A phenylalanine sits on a loop between helices of our target, the TipAS antibiotic-recognition domain-containing protein from the Terrabacteria group. Our 92-residue minibinder is modelled against this ring and the nearby helices, mostly through its own fourth helix. Every structure and outcome here is a computed prediction, untested by experiment.

The target: MAAEMNGIYRELAAIRHTDPRAQGAQTAIRKWFDFLNLHFGNYTPEAFKGLGQMYIEDSRFTKNIDQFGEGLATFMAAAMAEFANQTEE

The starting binder: SELIRLMREVLRELLDSPEPSDEIMEKLDRLSERLRREDPEAFEAFERVMRKIRREAEEEEEEENNAEIRWVLIPLIALLIEAVKIKERRRQ

Computed backbone of the complex, before any changes:
Amino acid sequence: MAAEMNGIYRELAAIRHTDPRAQGAQTAIRKWFDFLNLHFGNYTPEAFKGLGQMYIEDSRFTKNIDQFGEGLATFMAAAMAEFANQTEE
Amino acid sequence: SELIRLMREVLRELLDSPEPSDEIMEKLDRLSERLRREDPEAFEAFERVMRKIRREAEEEEEEENNAEIRWVLIPLIALLIEAVKIKERRRQ
């Protein structure tokens, strides 16, 4: 479980300098959404967006995420918010 | 709500601590009891992950298990906070 999480974080970090709203970023962030729903229970895009906001609202959370690459938390928060906007009704 | 406060407290301690302490483990037990009473859906999700972690820990002999447990619990608890907030907004 932890190793798969780290793999997803590394994949996102590799593209963290791209537009978080672009297709590449959205395809990658969906892997994170699907992982959470597979292992942690069934969660809405709204909950997923909220998780991303926590990454940037708490500096300790930011530091934990950014160990994979500086700016990753900001990138993920933006990509997760865009994902939720595209899938919410 | 008091459930969200407890979850935020546990999350903060997990984020601050590289390894789970006995104090954190006691707070996880309190969280499980409160979830069972106040949000059975969140309780089932939490306990499912805890059972998986316990199975993996029993099969592992390295202290690396404690770091992996912490790493898994961080996103789980954060996600539960957001899910509970959404449900409370809709039901209250």
């Amino acid at each position: 479980m932890a190793a798969e999480m780290n793999g997803i974080y590394r994949e996102l970090a590799a593209i963290r300098h791209t537009d978080p709203r672009a297709q590449g970023a959205q395809t990658a962030i969906r892997k994170w959404f699907d992982f959470l729903n597979l292992h942690f229970g069934n969660y809405t895009p709204e909950a997923f967006k909220g998780l991303g906001q926590m990454y940037i609202e708490d500096s300790r959370f930011t530091k934990n995420i950014d160990q994979f690459g500086e700016g990753l938390a900001t990138f993920m928060a933006a990509a997760m918010a865009e994902f939720a906007n595209q899938t919410e009704e | 709500s008091e459930l969200i406060r407890l979850m935020r407290e546990v999350l903060r301690e997990l984020l601050d601590s590289p390894e789970p302490s006995d104090e954190i483990m006691e707070k996880l037990d309190r969280l499980s009891e409160r979830l069972r009473r106040e949000d059975p859906e969140a309780f089932e999700a939490f306990e499912r992950v805890m059972r998986k972690i316990r199975r993996e820990a029993e099969e592992e002999e390295e202290e690396e298990n404690n770091a992996e447990i912490r790493w898994v619990l961080i996103p789980l608890i954060a996600l539960l906070i957001e899910a509970v907030k959404i449900k409370e907004r809709r039901r209250q």

Each mutant carries substitutions in the binder and is compared with the running best, initially this starting design.

## Positions 74, 76 and 78

If we make Ile74→Trp, Leu76→Phe and Ala78→Tyr, do we lose affinity? Yes, predicted affinity falls sharply. The original fourth-helix residues lie against the target: Ile74 on Phe61, Leu76 on the loop's Phe40, and Ala78 on Met54 and Phe61. The mutant cannot be placed reliably. Perhaps the larger rings overcrowd this face, though we cannot blame any one of them. We keep the starting design.

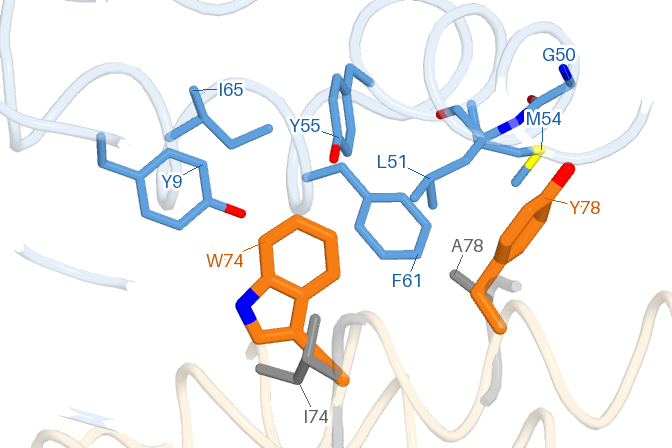
Ala78→Tyr and Ile74→Trp near target Met54 and Phe61, with old side chains gray, new ones orange and target residues blue. The close-ups each come from a single predicted structure, whose polar contacts are dashed; some don't hold up in repeat predictions, and the text doesn't count them.

## Positions 11, 12 and 82

What happens to affinity when we introduce Leu11→Phe, Arg12→Gln and Glu82→Gln? It is predicted to hold steady. On the first helix, Phe11 rests on target Met54 and Phe61, which leucine only grazed, while Gln12 lets go of target Arg60. Gln82 keeps glutamate's neighbours, but some contacts with target Asn64 and Met5 disappear elsewhere. Gains and losses may cancel, and nothing is carried forward.

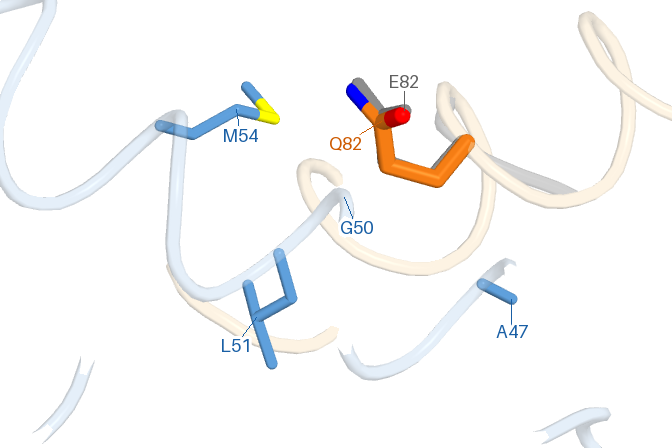
Glu82→Gln beside target Ala47, Gly50 and Met54.

## Positions 16 and 82

Can you tell me if Asp16→Gln with Glu82→Ser compromises binding? No, modelled binding is intact. Gln16 still touches target Arg60 but lacks the charge for aspartate's salt bridge. The short Ser82 loses target Met54 and hydrogen-bonds to the backbone of target Ala47. Neither acid seems essential, and the running best stands.

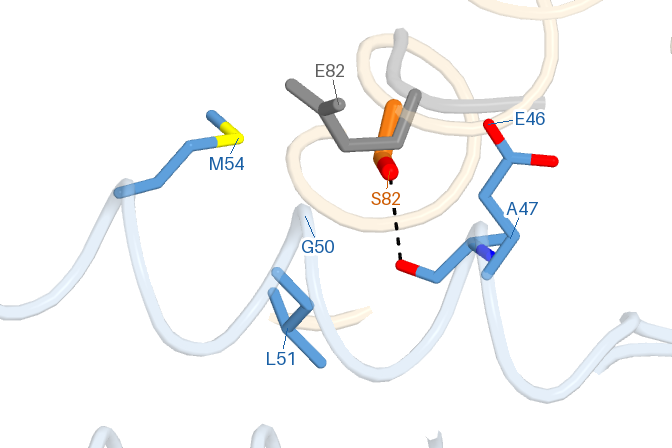
Glu82→Ser near target Ala47, Gly50 and Met54.

## Positions 8 and 90

Suppose we are considering Arg8→Ile and Arg90→Asn: are they worth it? Not for binding, where no real change is expected. Neither residue at position 8 keeps in touch with the target. Asn90, near the binder's end, gives up a salt bridge to target Glu46, which apparently contributes little. We leave both substitutions behind.

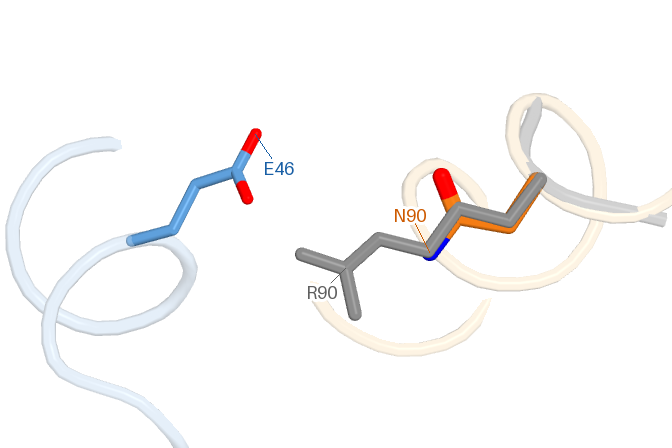
Arg90→Asn with target Glu46.

## Positions 12, 79 and 89

If we make Arg12→Leu, Leu79→Glu and Arg89→Ile, do we lose affinity? Yes, the computed loss is large, and we discard the mutant. Originally, Arg12 touches target Arg60, Arg89 pairs with target Glu46, and Leu79 nestles among target Leu36, Phe40, Tyr43, Ala47 and Leu51. Afterwards, no dependable arrangement emerges. Burying a charge in that greasy pocket would be costly, making Glu79 our suspect, although it is not tested alone.

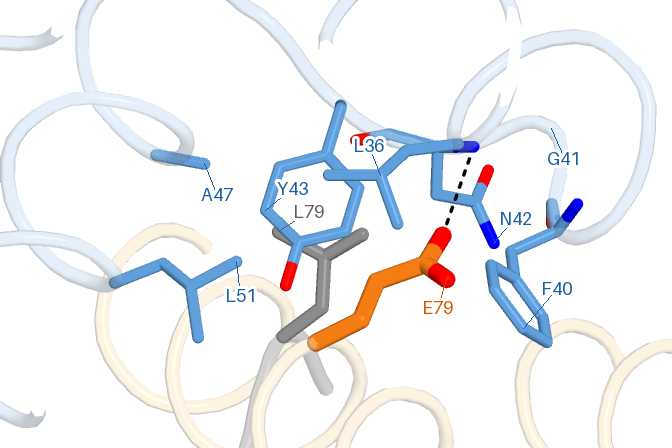
Leu79→Glu among target Leu36, Phe40, Tyr43 and Leu51.

## Positions 49, 79 and 82

What happens to affinity with Val49→Leu, Leu79→Glu and Glu82→Tyr? It drops steeply in the prediction, so the starting design stays. There, Val49 on the third helix touches target Phe40, and Glu82 lies over target Ala47, Gly50 and Met54. The mutant's position is too uncertain to read contacts from. Extra bulk could contribute, but Glu79 is the link to the previous mutant.

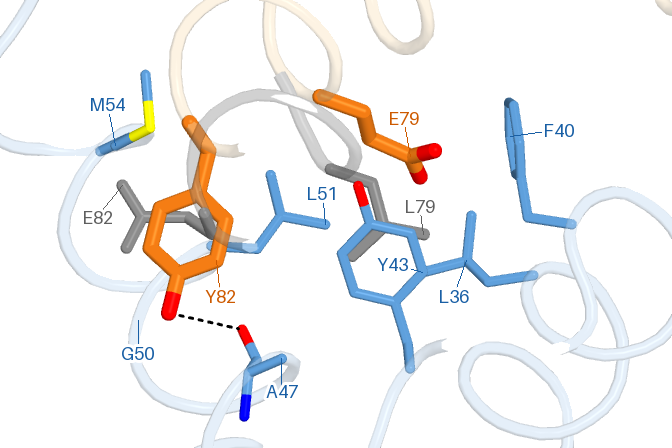
Leu79→Glu and Glu82→Tyr near target Phe40, Tyr43 and Met54.

## Positions 76 and 79

Would you say Leu76→Glu with Leu79→Trp compromises binding? Yes, predicted binding is badly compromised. Glu76 stays against target Phe40, setting a charge beside a nonpolar ring. Trp79 touches target Asn42 and Tyr43 but loses the rest of leucine's pocket, as though too large to enter. Binder Pro75 also parts from target Trp32. Either substitution could be responsible, and we keep neither.

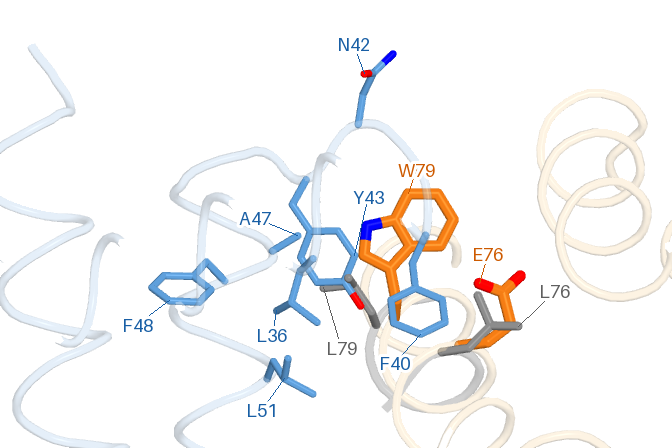
Leu79→Trp and Leu76→Glu beside target Phe40, Asn42 and Tyr43.

## Positions 76, 79 and 82

Are Leu76→Tyr, Leu79→Glu and Glu82→Met worth making? Probably not; binding is predicted to fall a long way. The original residues cover the target from Phe40 across to Met54, whereas the mutant yields no trustworthy complex. Glu79 has now fared poorly with different companions each time, strengthening the inference that the pocket rejects its charge. The running best is unchanged.

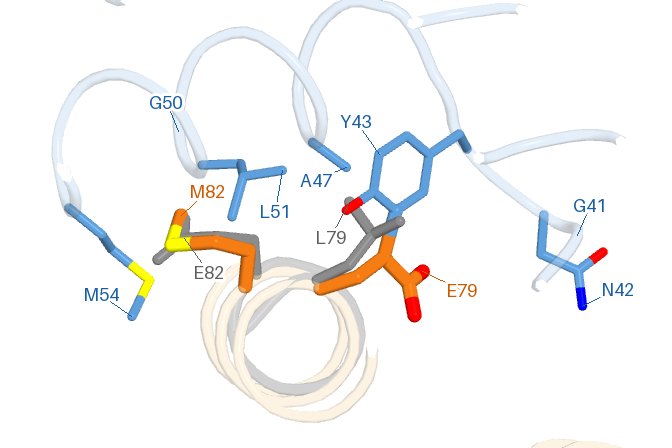
Leu79→Glu and Glu82→Met near target Tyr43, Ala47 and Met54.

## Positions 45 and 72

If we make Ala45→Ile and Val72→Leu, do we lose affinity? No, we are predicted to gain it. Ile45, on the third helix, only brushes the target's loop, much as alanine did. Leu72, on the fourth, keeps target Met1 and Ala2 and trades target Phe40 for Met5. Its longer reach may suit those flexible, nonpolar methionines, but the credit belongs to the pair, and some contacts are lost elsewhere. This mutant becomes the running best.

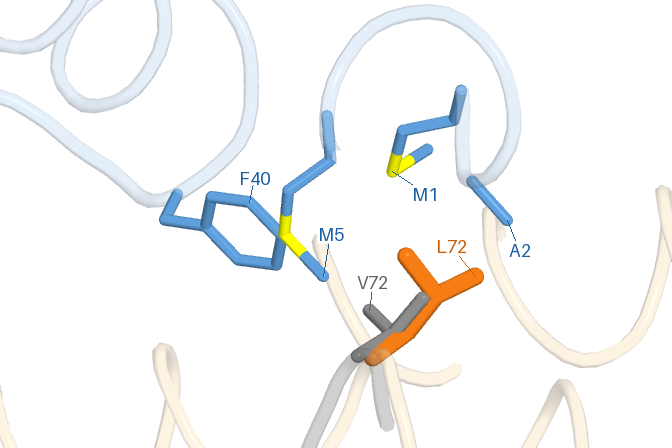
Val72→Leu among target Met1, Ala2, Met5 and Phe40.

## Positions 49 and 71

What happens to affinity when Val49→Thr and Trp71→Gln enter the binder? Computed affinity stays about level. Threonine, shaped like valine, still meets target Phe40. Gln71 keeps target Met5 and a hydrogen bond to target Asn6, while giving up tryptophan's contacts with target Tyr9, Asn64 and Phe68. The big ring seems to matter less than its footprint suggests. Neither substitution is adopted here.

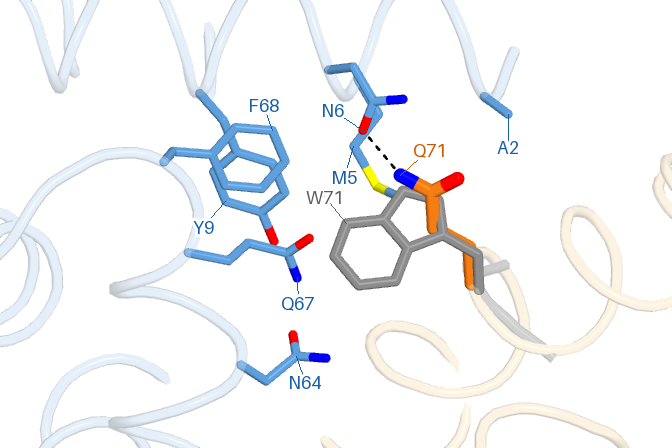
Trp71→Gln near target Met5, Asn6, Tyr9 and Phe68.

## Positions 20, 75 and 82

Can you tell me if Pro20→Val, Pro75→Thr and Glu82→Gln compromise binding? They don't; they strengthen it in the prediction, and all three join the running best. Position 20, in a loop, has no lasting target contact before or after. Thr75 keeps target Phe40 but loses Met5, and Gln82 sits where glutamate did.

Elsewhere, binder Glu56 and Arg70 gain hydrogen bonds to the target's Ala2 backbone and Asn64, respectively, while Trp71 loses its bond to target Asn6. Proline disrupts helices, so replacing Pro75 may let the fourth helix settle differently, though nothing isolates that effect.

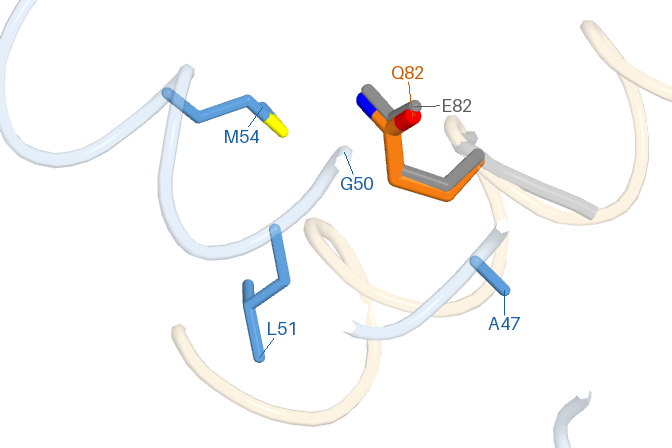
Glu82→Gln with target Ala47, Gly50, Leu51 and Met54.

## Positions 71 and 83

How about Trp71→Gln with Ala83→Lys: is that worth it? Probably, yes. A gain in binding is predicted, and we carry both forward. Gln71 exchanges tryptophan's broad packing for a hydrogen bond to target Asn64. Where alanine hardly reached target Tyr43, Lys83 lies against it and hydrogen-bonds to the backbone of target Asn42. Binder Leu72 also picks up target Phe40. Lysine is a tempting explanation, since the earlier Gln71 mutant changed little, but the background has since shifted.

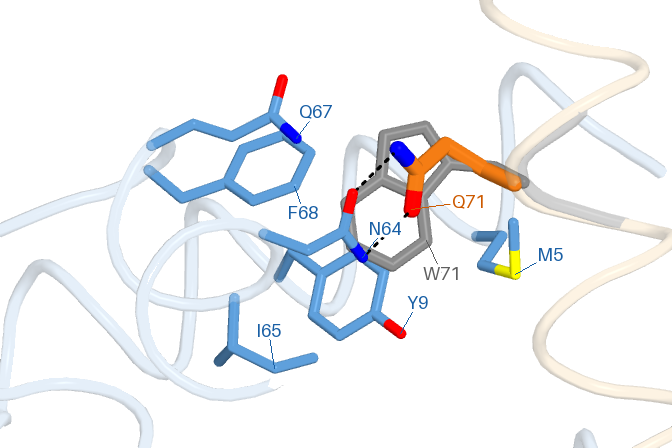
Trp71→Gln near target Tyr9, Asn64 and Ile65.

## Positions 75 and 79

If we make Thr75→Arg and Leu79→Met, do we lose affinity? Yes, modelled affinity falls heavily. Arg75 leaves target Phe40 for Met5, Tyr9 and Trp32, and bonds to target Asn64, which binder Arg70 releases. Met79 retains target Phe40 and Tyr43 but loses Leu36 and Leu51. A charge among nonpolar groups, a poorly filled pocket, or both may outweigh the new contacts. We keep threonine and leucine.

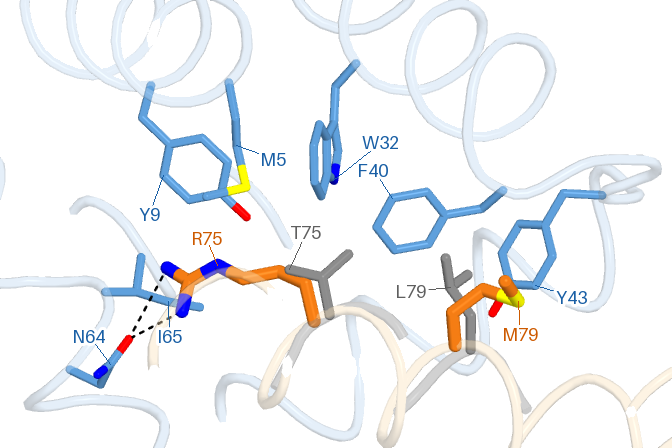
Thr75→Arg and Leu79→Met with target Trp32, Phe40, Tyr43 and Asn64.

## Positions 59 and 63

What do Glu59→Arg and Glu63→Ala do to affinity? It is expected to remain much the same. These positions lie near the junction of the third and fourth helices, and neither engages the target before or after, which probably explains the indifference to charge. The running best stays.

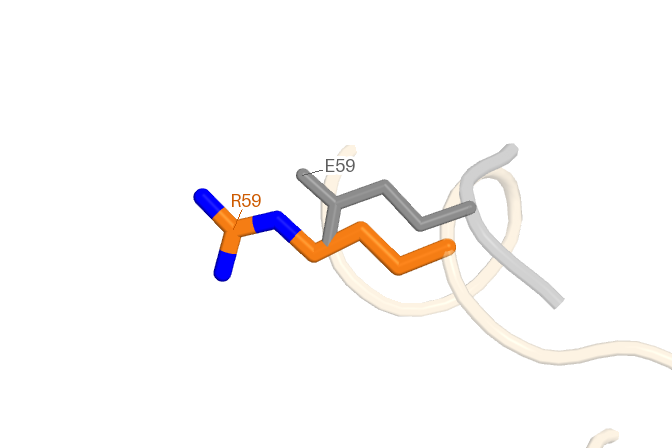
Glu59→Arg, with no target residue close enough to draw.

## Positions 49, 68 and 83

Do you think Val49→Thr, Glu68→Gln and Lys83→Phe compromise binding? No, predicted binding is preserved. Thr49 and Gln68 maintain the contacts with target Phe40 and Ala2. Phe83 loses lysine's hydrogen bond but still leans on target Tyr43, so contact between the rings may compensate. We adopt none of them.

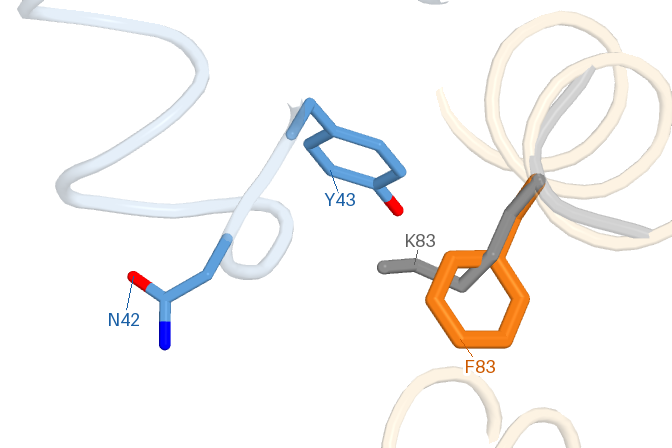
Lys83→Phe beside target Asn42 and Tyr43.

## Positions 49 and 68

Are Val49→Thr and Glu68→Gln worthwhile by themselves? Not for binding; little change is expected. Each roughly preserves side-chain shape, and target Phe40 and Ala2 remain their respective partners. This suggests that Phe83 is also close to neutral in the previous mutant. The running best stands.

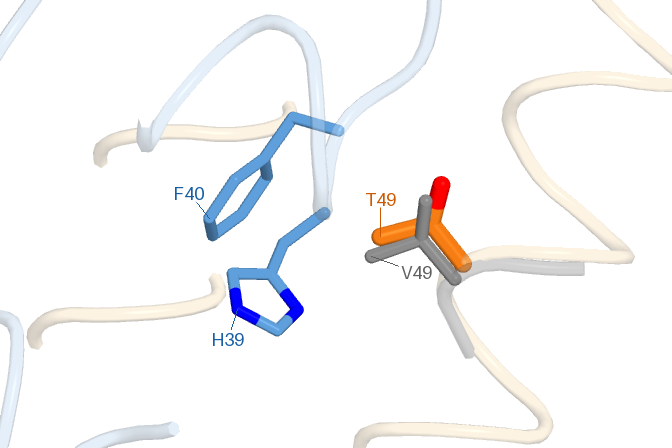
Val49→Thr beside target His39 and Phe40.

## What does this target want?

The overall best carries Pro20→Val, Ala45→Ile, Trp71→Gln, Val72→Leu, Pro75→Thr, Glu82→Gln and Ala83→Lys. It has a confidently modelled interface and is predicted to bind far better than the start.

Its sequence: SELIRLMREVLRELLDSPEVSDEIMEKLDRLSERLRREDPEAFEIFERVMRKIRREAEEEEEEENNAEIRQLLITLIALLIQKVKIKERRRQ

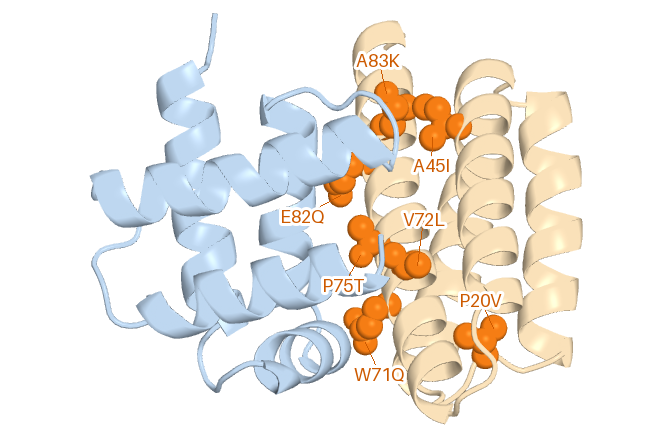
The final complex, with the target pale blue, the binder pale orange and side chains that differ from the start as orange spheres.

The predictions favor a fourth helix with a closely fitted nonpolar face. Binder Leu79 fills the pocket of target Leu36, Phe40, Tyr43 and Leu51, Leu76 covers target Phe40, and Ile74 and the small Ala78 meet target Phe61. Leu72, introduced with Ile45, reaches the target's Met1 and Met5. Binder Leu15 and Val49 add packing from neighbouring helices.

Around that core, the predictions favor polar residues, each gained in combination: Gln71 bonding to target Asn64, threonine replacing proline at 75, Gln82 over target Gly50, and Lys83 against target Tyr43, where phenylalanine serves about as well. The salt bridges from binder positions 16 and 90 appear dispensable.

What should we avoid? Every mutant that replaces Leu79, whether with glutamate, tryptophan or even methionine, is predicted to bind far worse, although each carries other substitutions too. With the same caution, the predictions favor keeping large rings away from binder positions 74, 76 and 78, and charges away from 75 and 76.